# Minibinder variants against a ChrR-like cupin domain-containing protein

The target was a ChrR-like cupin domain-containing protein from Pseudomonadota.

Target sequence: MEIVTYADETDVPPVQQVSSEEIPWLPYQLIPNTFFRVLQVDEVNNIVILNFKMPPWTVTPVHGHHCTATAYTLEGEWFYDDLCFRQGDIAYETTVEVHQPITKDKGAVLLTTLMGGKGNDKLLEDHNPDGTKTLLRTRLFKACERITPEAYAELDFNSLTN

Starting binder: QENLDYEKLAIQVAERLKKAKEENPDIKDPNELQAMRNESIFEVMEEHGHNYVSYDVYLELVKRVDKR

Predicted structure:
Amino acid sequence: MEIVTYADETDVPPVQQVSSEEIPWLPYQLIPNTFFRVLQVDEVNNIVILNFKMPPWTVTPVHGHHCTATAYTLEGEWFYDDLCFRQGDIAYETTVEVHQPITKDKGAVLLTTLMGGKGNDKLLEDHNPDGTKTLLRTRLFKACERITPEAYAELDFNSLTN
Amino acid sequence: QENLDYEKLAIQVAERLKKAKEENPDIKDPNELQAMRNESIFEVMEEHGHNYVSYDVYLELVKRVDKR
């Protein structure tokens, strides 16, 4: 068995602290009246940590995952299929599942971790109303990491998808 | 959600939405208006025995309601 260490990567950056309260919510362009904020992006391992907010009475499109993901429910409740996730619940989602989340009167705020792994920057795939699909890659989330709403409004979001 | 009568449902949603707008005349924000319409959709669907709204049904109802 080969033991792999960080010894060959002695310039590993220090541990980072992220305070979500300091990061503004951005409108998610693919689903009107939903919001996200990117907390951390690791482009080496294609890991994205974000919050996603679904206000009350949200219906999202079907989406799929190209990576393993978790969604921890920070506030409210949300549903897909026959499942209900409330505060403290975790949705564990794999690459073969497609889901259509909804919220009711409470809405929901999630802590979502997308785990692509080395060599896989394909994270999410949203199904558009016209039947096409939009692929969300690590680079989109990196571009949205800790930018202001003003900078986000000027971002060419579509050039960073697919 | 097979065999839905979309026209009947859309009429009921539009009636609820009209009442909700009359009760909240100061709401002009598009996001708040969307939430009001969406709540009306959920309420009508629930009255017809559906505790979930698929995206295809949602889009069809939005289309029909917005035309009214």

Every structure here was predicted, and every binding outcome was computed rather than measured.

Round 1. Q34M, in the binder's second helix, was predicted to boost binding. Glutamine had hydrogen-bonded to the backbone of target P32 and touched target N33. Methionine gave up that bond and rested against both residues, suggesting that a flexible, nonpolar side chain suited this proline-bearing loop. This variant became the current lead.

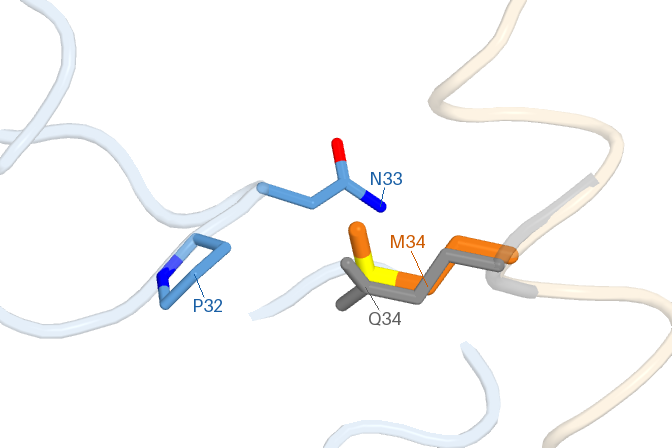
Q34M beside target P32 and N33, with the old side chain in gray, the new one in orange and target residues in blue. Each close-up shows one of several predicted models, with close polar atoms joined by dashes; a bond that most other predictions lack is treated as absent in the text.

Round 2. With L59E, in the third helix, computed binding went down. Leucine had leaned on target P129, whereas glutamate found no lasting partner, and binder Y52 and V53 lost contacts with target Q100. A charge was probably a poor substitute for a nonpolar contact, and L59 stayed.

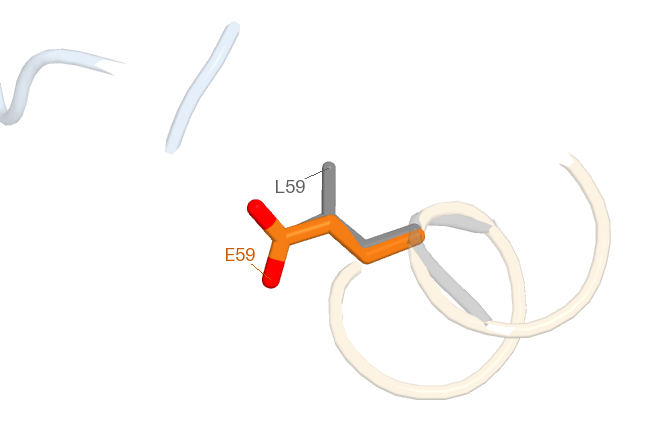
L59E, with the old binder laid onto the new pose and no target residue near enough to draw.

Round 3. M34S lowered predicted affinity. Methionine had reached target P32 and N33, but serine held neither, presumably because it was too short. The current lead kept M34.

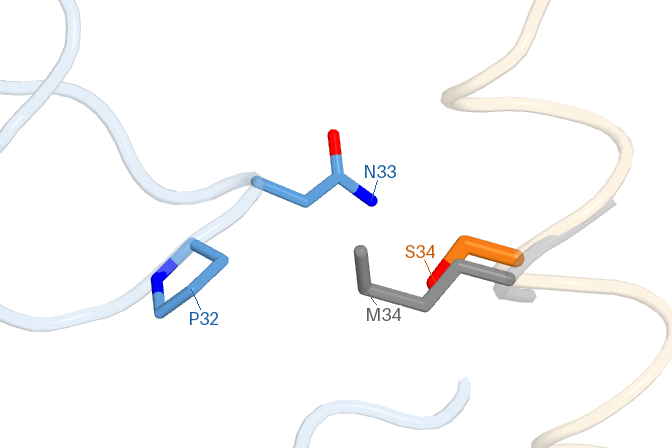
M34S beside target P32 and N33.

Round 4. F42I, in the second helix, was superior by the score and was carried forward. Isoleucine kept phenylalanine's contacts with target W57 and I102 but let go of V59, which binder N38 now touched. Binder E46 gained a salt bridge to target K104, and binder Y52 met target D81. The smaller hydrophobic side chain may have let its neighbours settle closer.

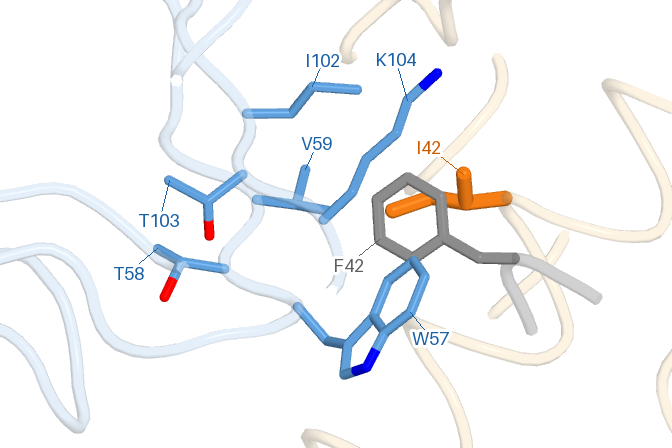
F42I among target W57, V59, I102 and K104.

Round 5. Predicted affinity fell sharply with Y58D, in the third helix. Aspartate still touched target V59, as tyrosine had, but binder Y55 lost its hold on that valine. Placing a carboxylate against a hydrophobic side chain was probably costly, and Y58 remained.

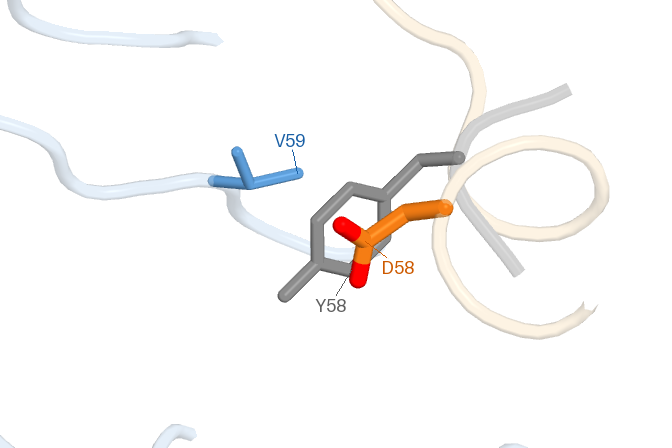
Y58D next to target V59.

Round 6. N31W/A35L/S54A, spanning the second helix and the following loop, was inferior by the score and was dropped. Position 31 traded target N33 for P32, while binder M34 lost P32, perhaps displaced by the bulky tryptophan. Positions 35 and 54 only grazed the target before and after. No single change could be blamed.

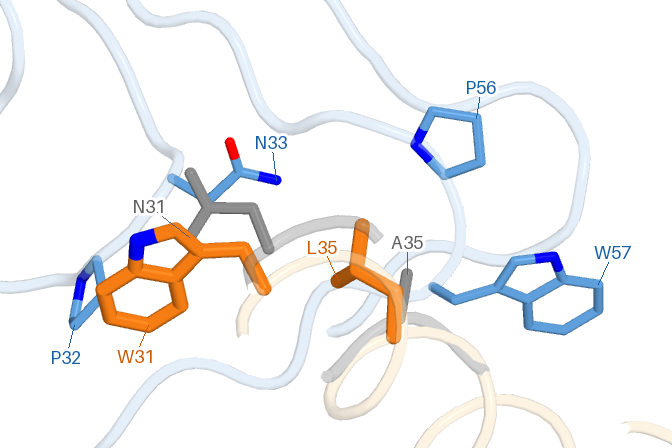
A35L and N31W with target P32, N33, P56 and W57.

Round 7. Computed binding went down steeply with E46D/Y52K/V53T. In the binder's loop, Y52 had lain against target Y80, D81 and I102 and hydrogen-bonded to Q100; lysine merely brushed D81. Binder D46 kept the salt bridge to target K104, and position 53 stayed peripheral. The changes were not separated, and none was retained from this round.

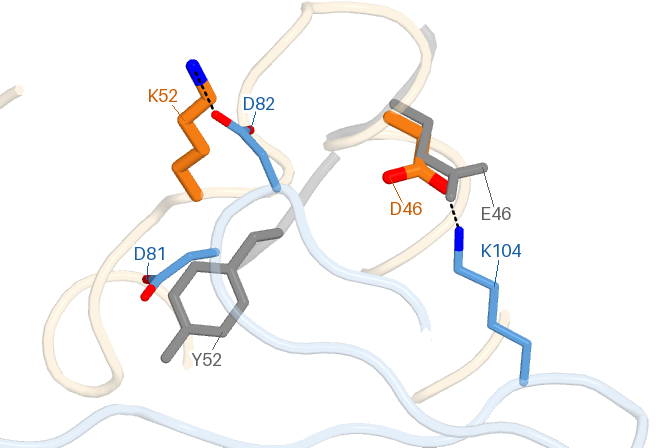
Y52K and E46D near target D81, D82 and K104, with the old binder laid onto the new pose.

Round 8. A35F, in the second helix, was predicted to diminish binding. Alanine had scarcely reached the target, while phenylalanine met target N33, P55, W57 and T58. Binder N31, however, lost target N33. The ring may have crowded this edge despite its added contacts, and alanine stayed.

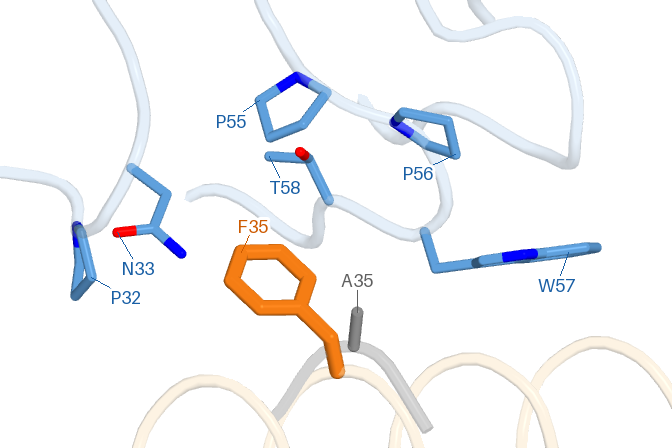
A35F among target N33, P55, P56, W57 and T58.

Round 9. N31S/E43Y/Y55F, across the second and third helices, sent computed binding down and was set aside. Serine still touched target N33, and Y43 made fuller contact with target W57. F55 kept tyrosine's contacts with target V59, T60, P61 and Q100, and its backbone hydrogen-bonded to Q100. These contacts did not explain the decline.

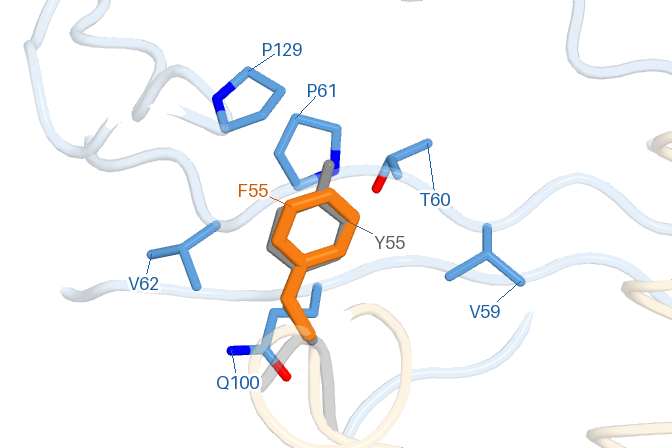
Y55F with target V59, T60, P61, V62 and Q100.

Round 10. E39D, in the second helix, brought a large fall in predicted affinity. Both acids lay against target W57, but binder M34 lost target P32. The shorter side chain may have covered the tryptophan less well and brought its charge too near the ring. The current lead stood.

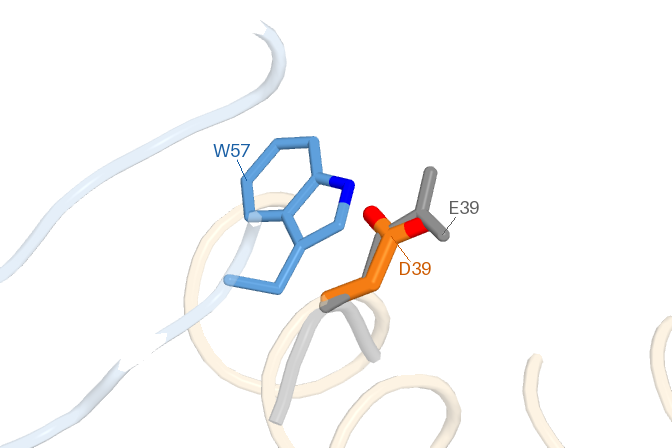
E39D beside target W57.

Round 11. Y52N left computed binding about level. Asparagine touched only target D81, giving up tyrosine's contacts with Y80 and I102 and its hydrogen bonds to Q100. That extensive network apparently mattered less than its appearance suggested, so losing the ring was unlikely to explain round 7 by itself. The current lead retained Y52.

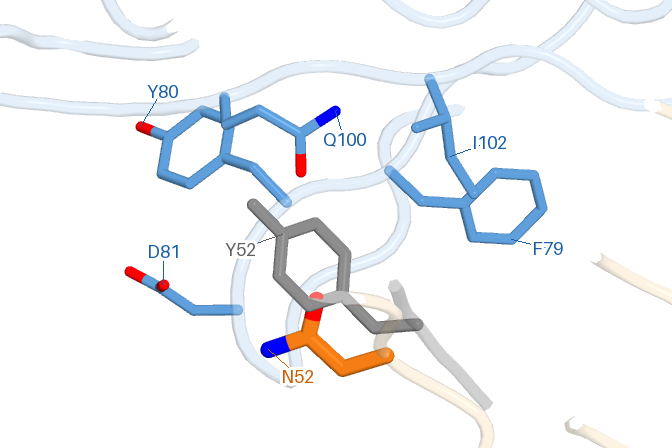
Y52N among target F79, Y80, D81, Q100 and I102.

Round 12. Predicted affinity rose with E39R/E46D/S54K, and all three changes entered the current lead. Arginine replaced glutamate against target W57, D46 lost the salt bridge to target K104, and position 54 still only skimmed target Q100. Binder Y52 also reached target F79. Arginine's flat, positive end group often pairs well with tryptophan and may have helped, although this round did not isolate it.

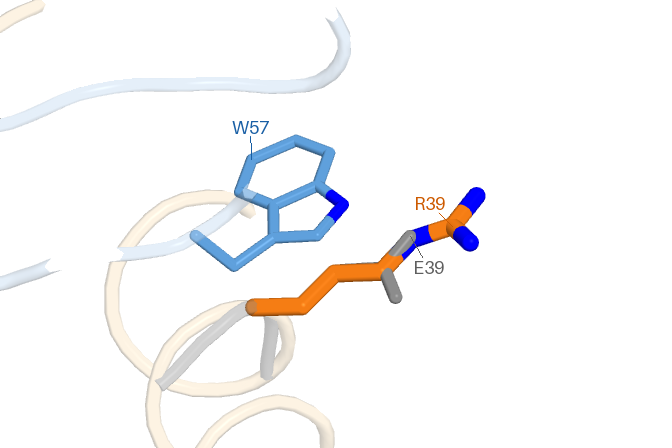
E39R beside target W57.

Round 13. R39K was inferior by the score, so arginine stayed. Lysine still met target W57, but binder Y52 lost target F79. Positive charge alone seemed insufficient; arginine's broad guanidinium group may have matched the aromatic surface better.

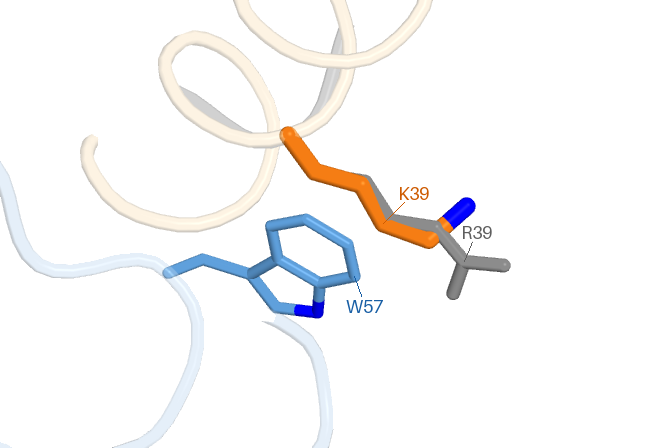
R39K beside target W57.

Round 14. N31E, early in the second helix, was predicted to diminish binding greatly. Both side chains touched target N33, so the contacts offered no explanation. Extra length or negative charge may have been unwelcome there, and N31 was kept.

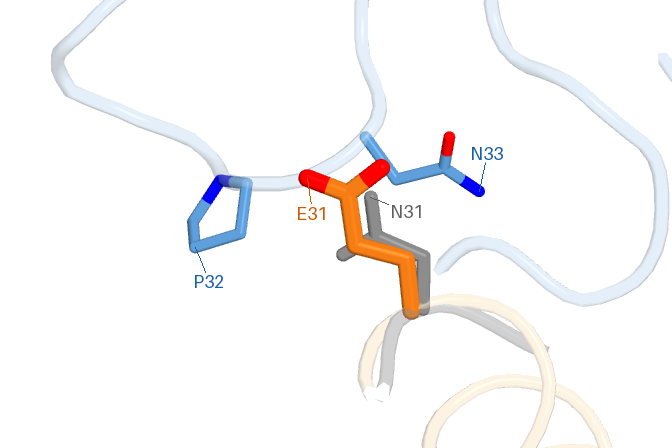
N31E near target P32 and N33.

Round 15. With Y55S, computed binding went down. Tyrosine had spread across target V59, T60, P61, V62 and Q100; serine retained only V62 and the hydrogen bond from its own backbone to Q100. Binder N51 and Y52 also lost hydrogen bonds, though binder D46 gained a salt bridge to target K104. The ring probably helped seat this whole region, and it stayed.

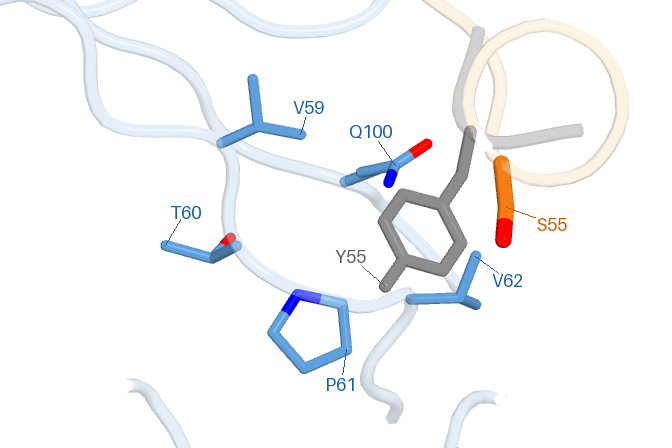
Y55S with target V59, T60, P61, V62 and Q100.

Round 16. Predicted affinity fell with Y58M, which was not adopted. Methionine preserved the contact with target V59, but binder Y55 lost target V62, and binder Y52 and Y55 each lost a hydrogen bond to target Q100. Together with round 5, this suggested that a nonpolar chain was tolerated better than an acid, while tyrosine best supported its neighbours.

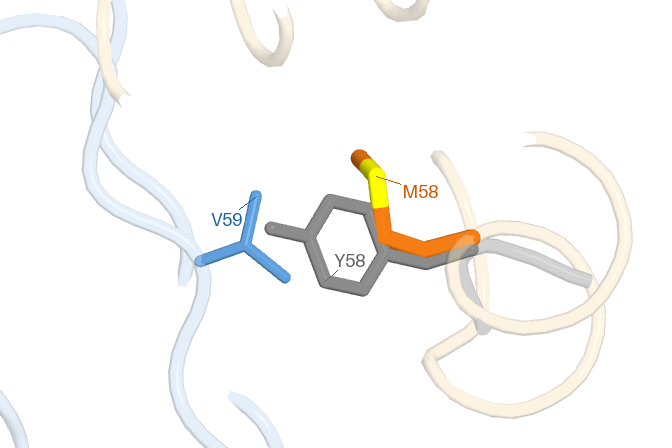
Y58M next to target V59.

The best design overall came from round 12. It carried Q34M/E39R/F42I/E46D/S54K, was far superior to the start by the score, and had a confidently predicted interface.

Final binder: QENLDYEKLAIQVAERLKKAKEENPDIKDPNELMAMRNRSIIEVMDEHGHNYVKYDVYLELVKRVDKR

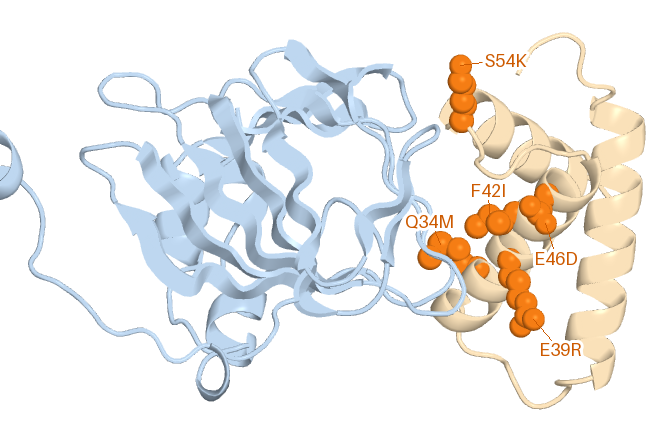
The final complex, with the target in pale blue, the binder in pale orange and side chains that differ from the start as orange spheres.

The predictions favored a binder that covered the target's loops with well-fitted side chains. On the second helix, that meant methionine at 34 against target P32, asparagine at 31 beside target N33, and a small residue at 35. Around target W57, they preferred arginine to lysine at 39 and isoleucine to phenylalanine at 42. On the third helix, they favored tyrosines at 55 and 58 over the target stretch from V59 to V62.

Binder N38 and N51 supplied hydrogen bonds to target W57 and K104, respectively, but were never varied. Position 52 tolerated asparagine, and the separate value of D46 and K54 remained unknown. The predictions argued most strongly against glutamate at 31 and aspartate at 39 or 58, and also against glutamate at 59, serine at 34 or 55, methionine at 58 and a bulky ring at 35.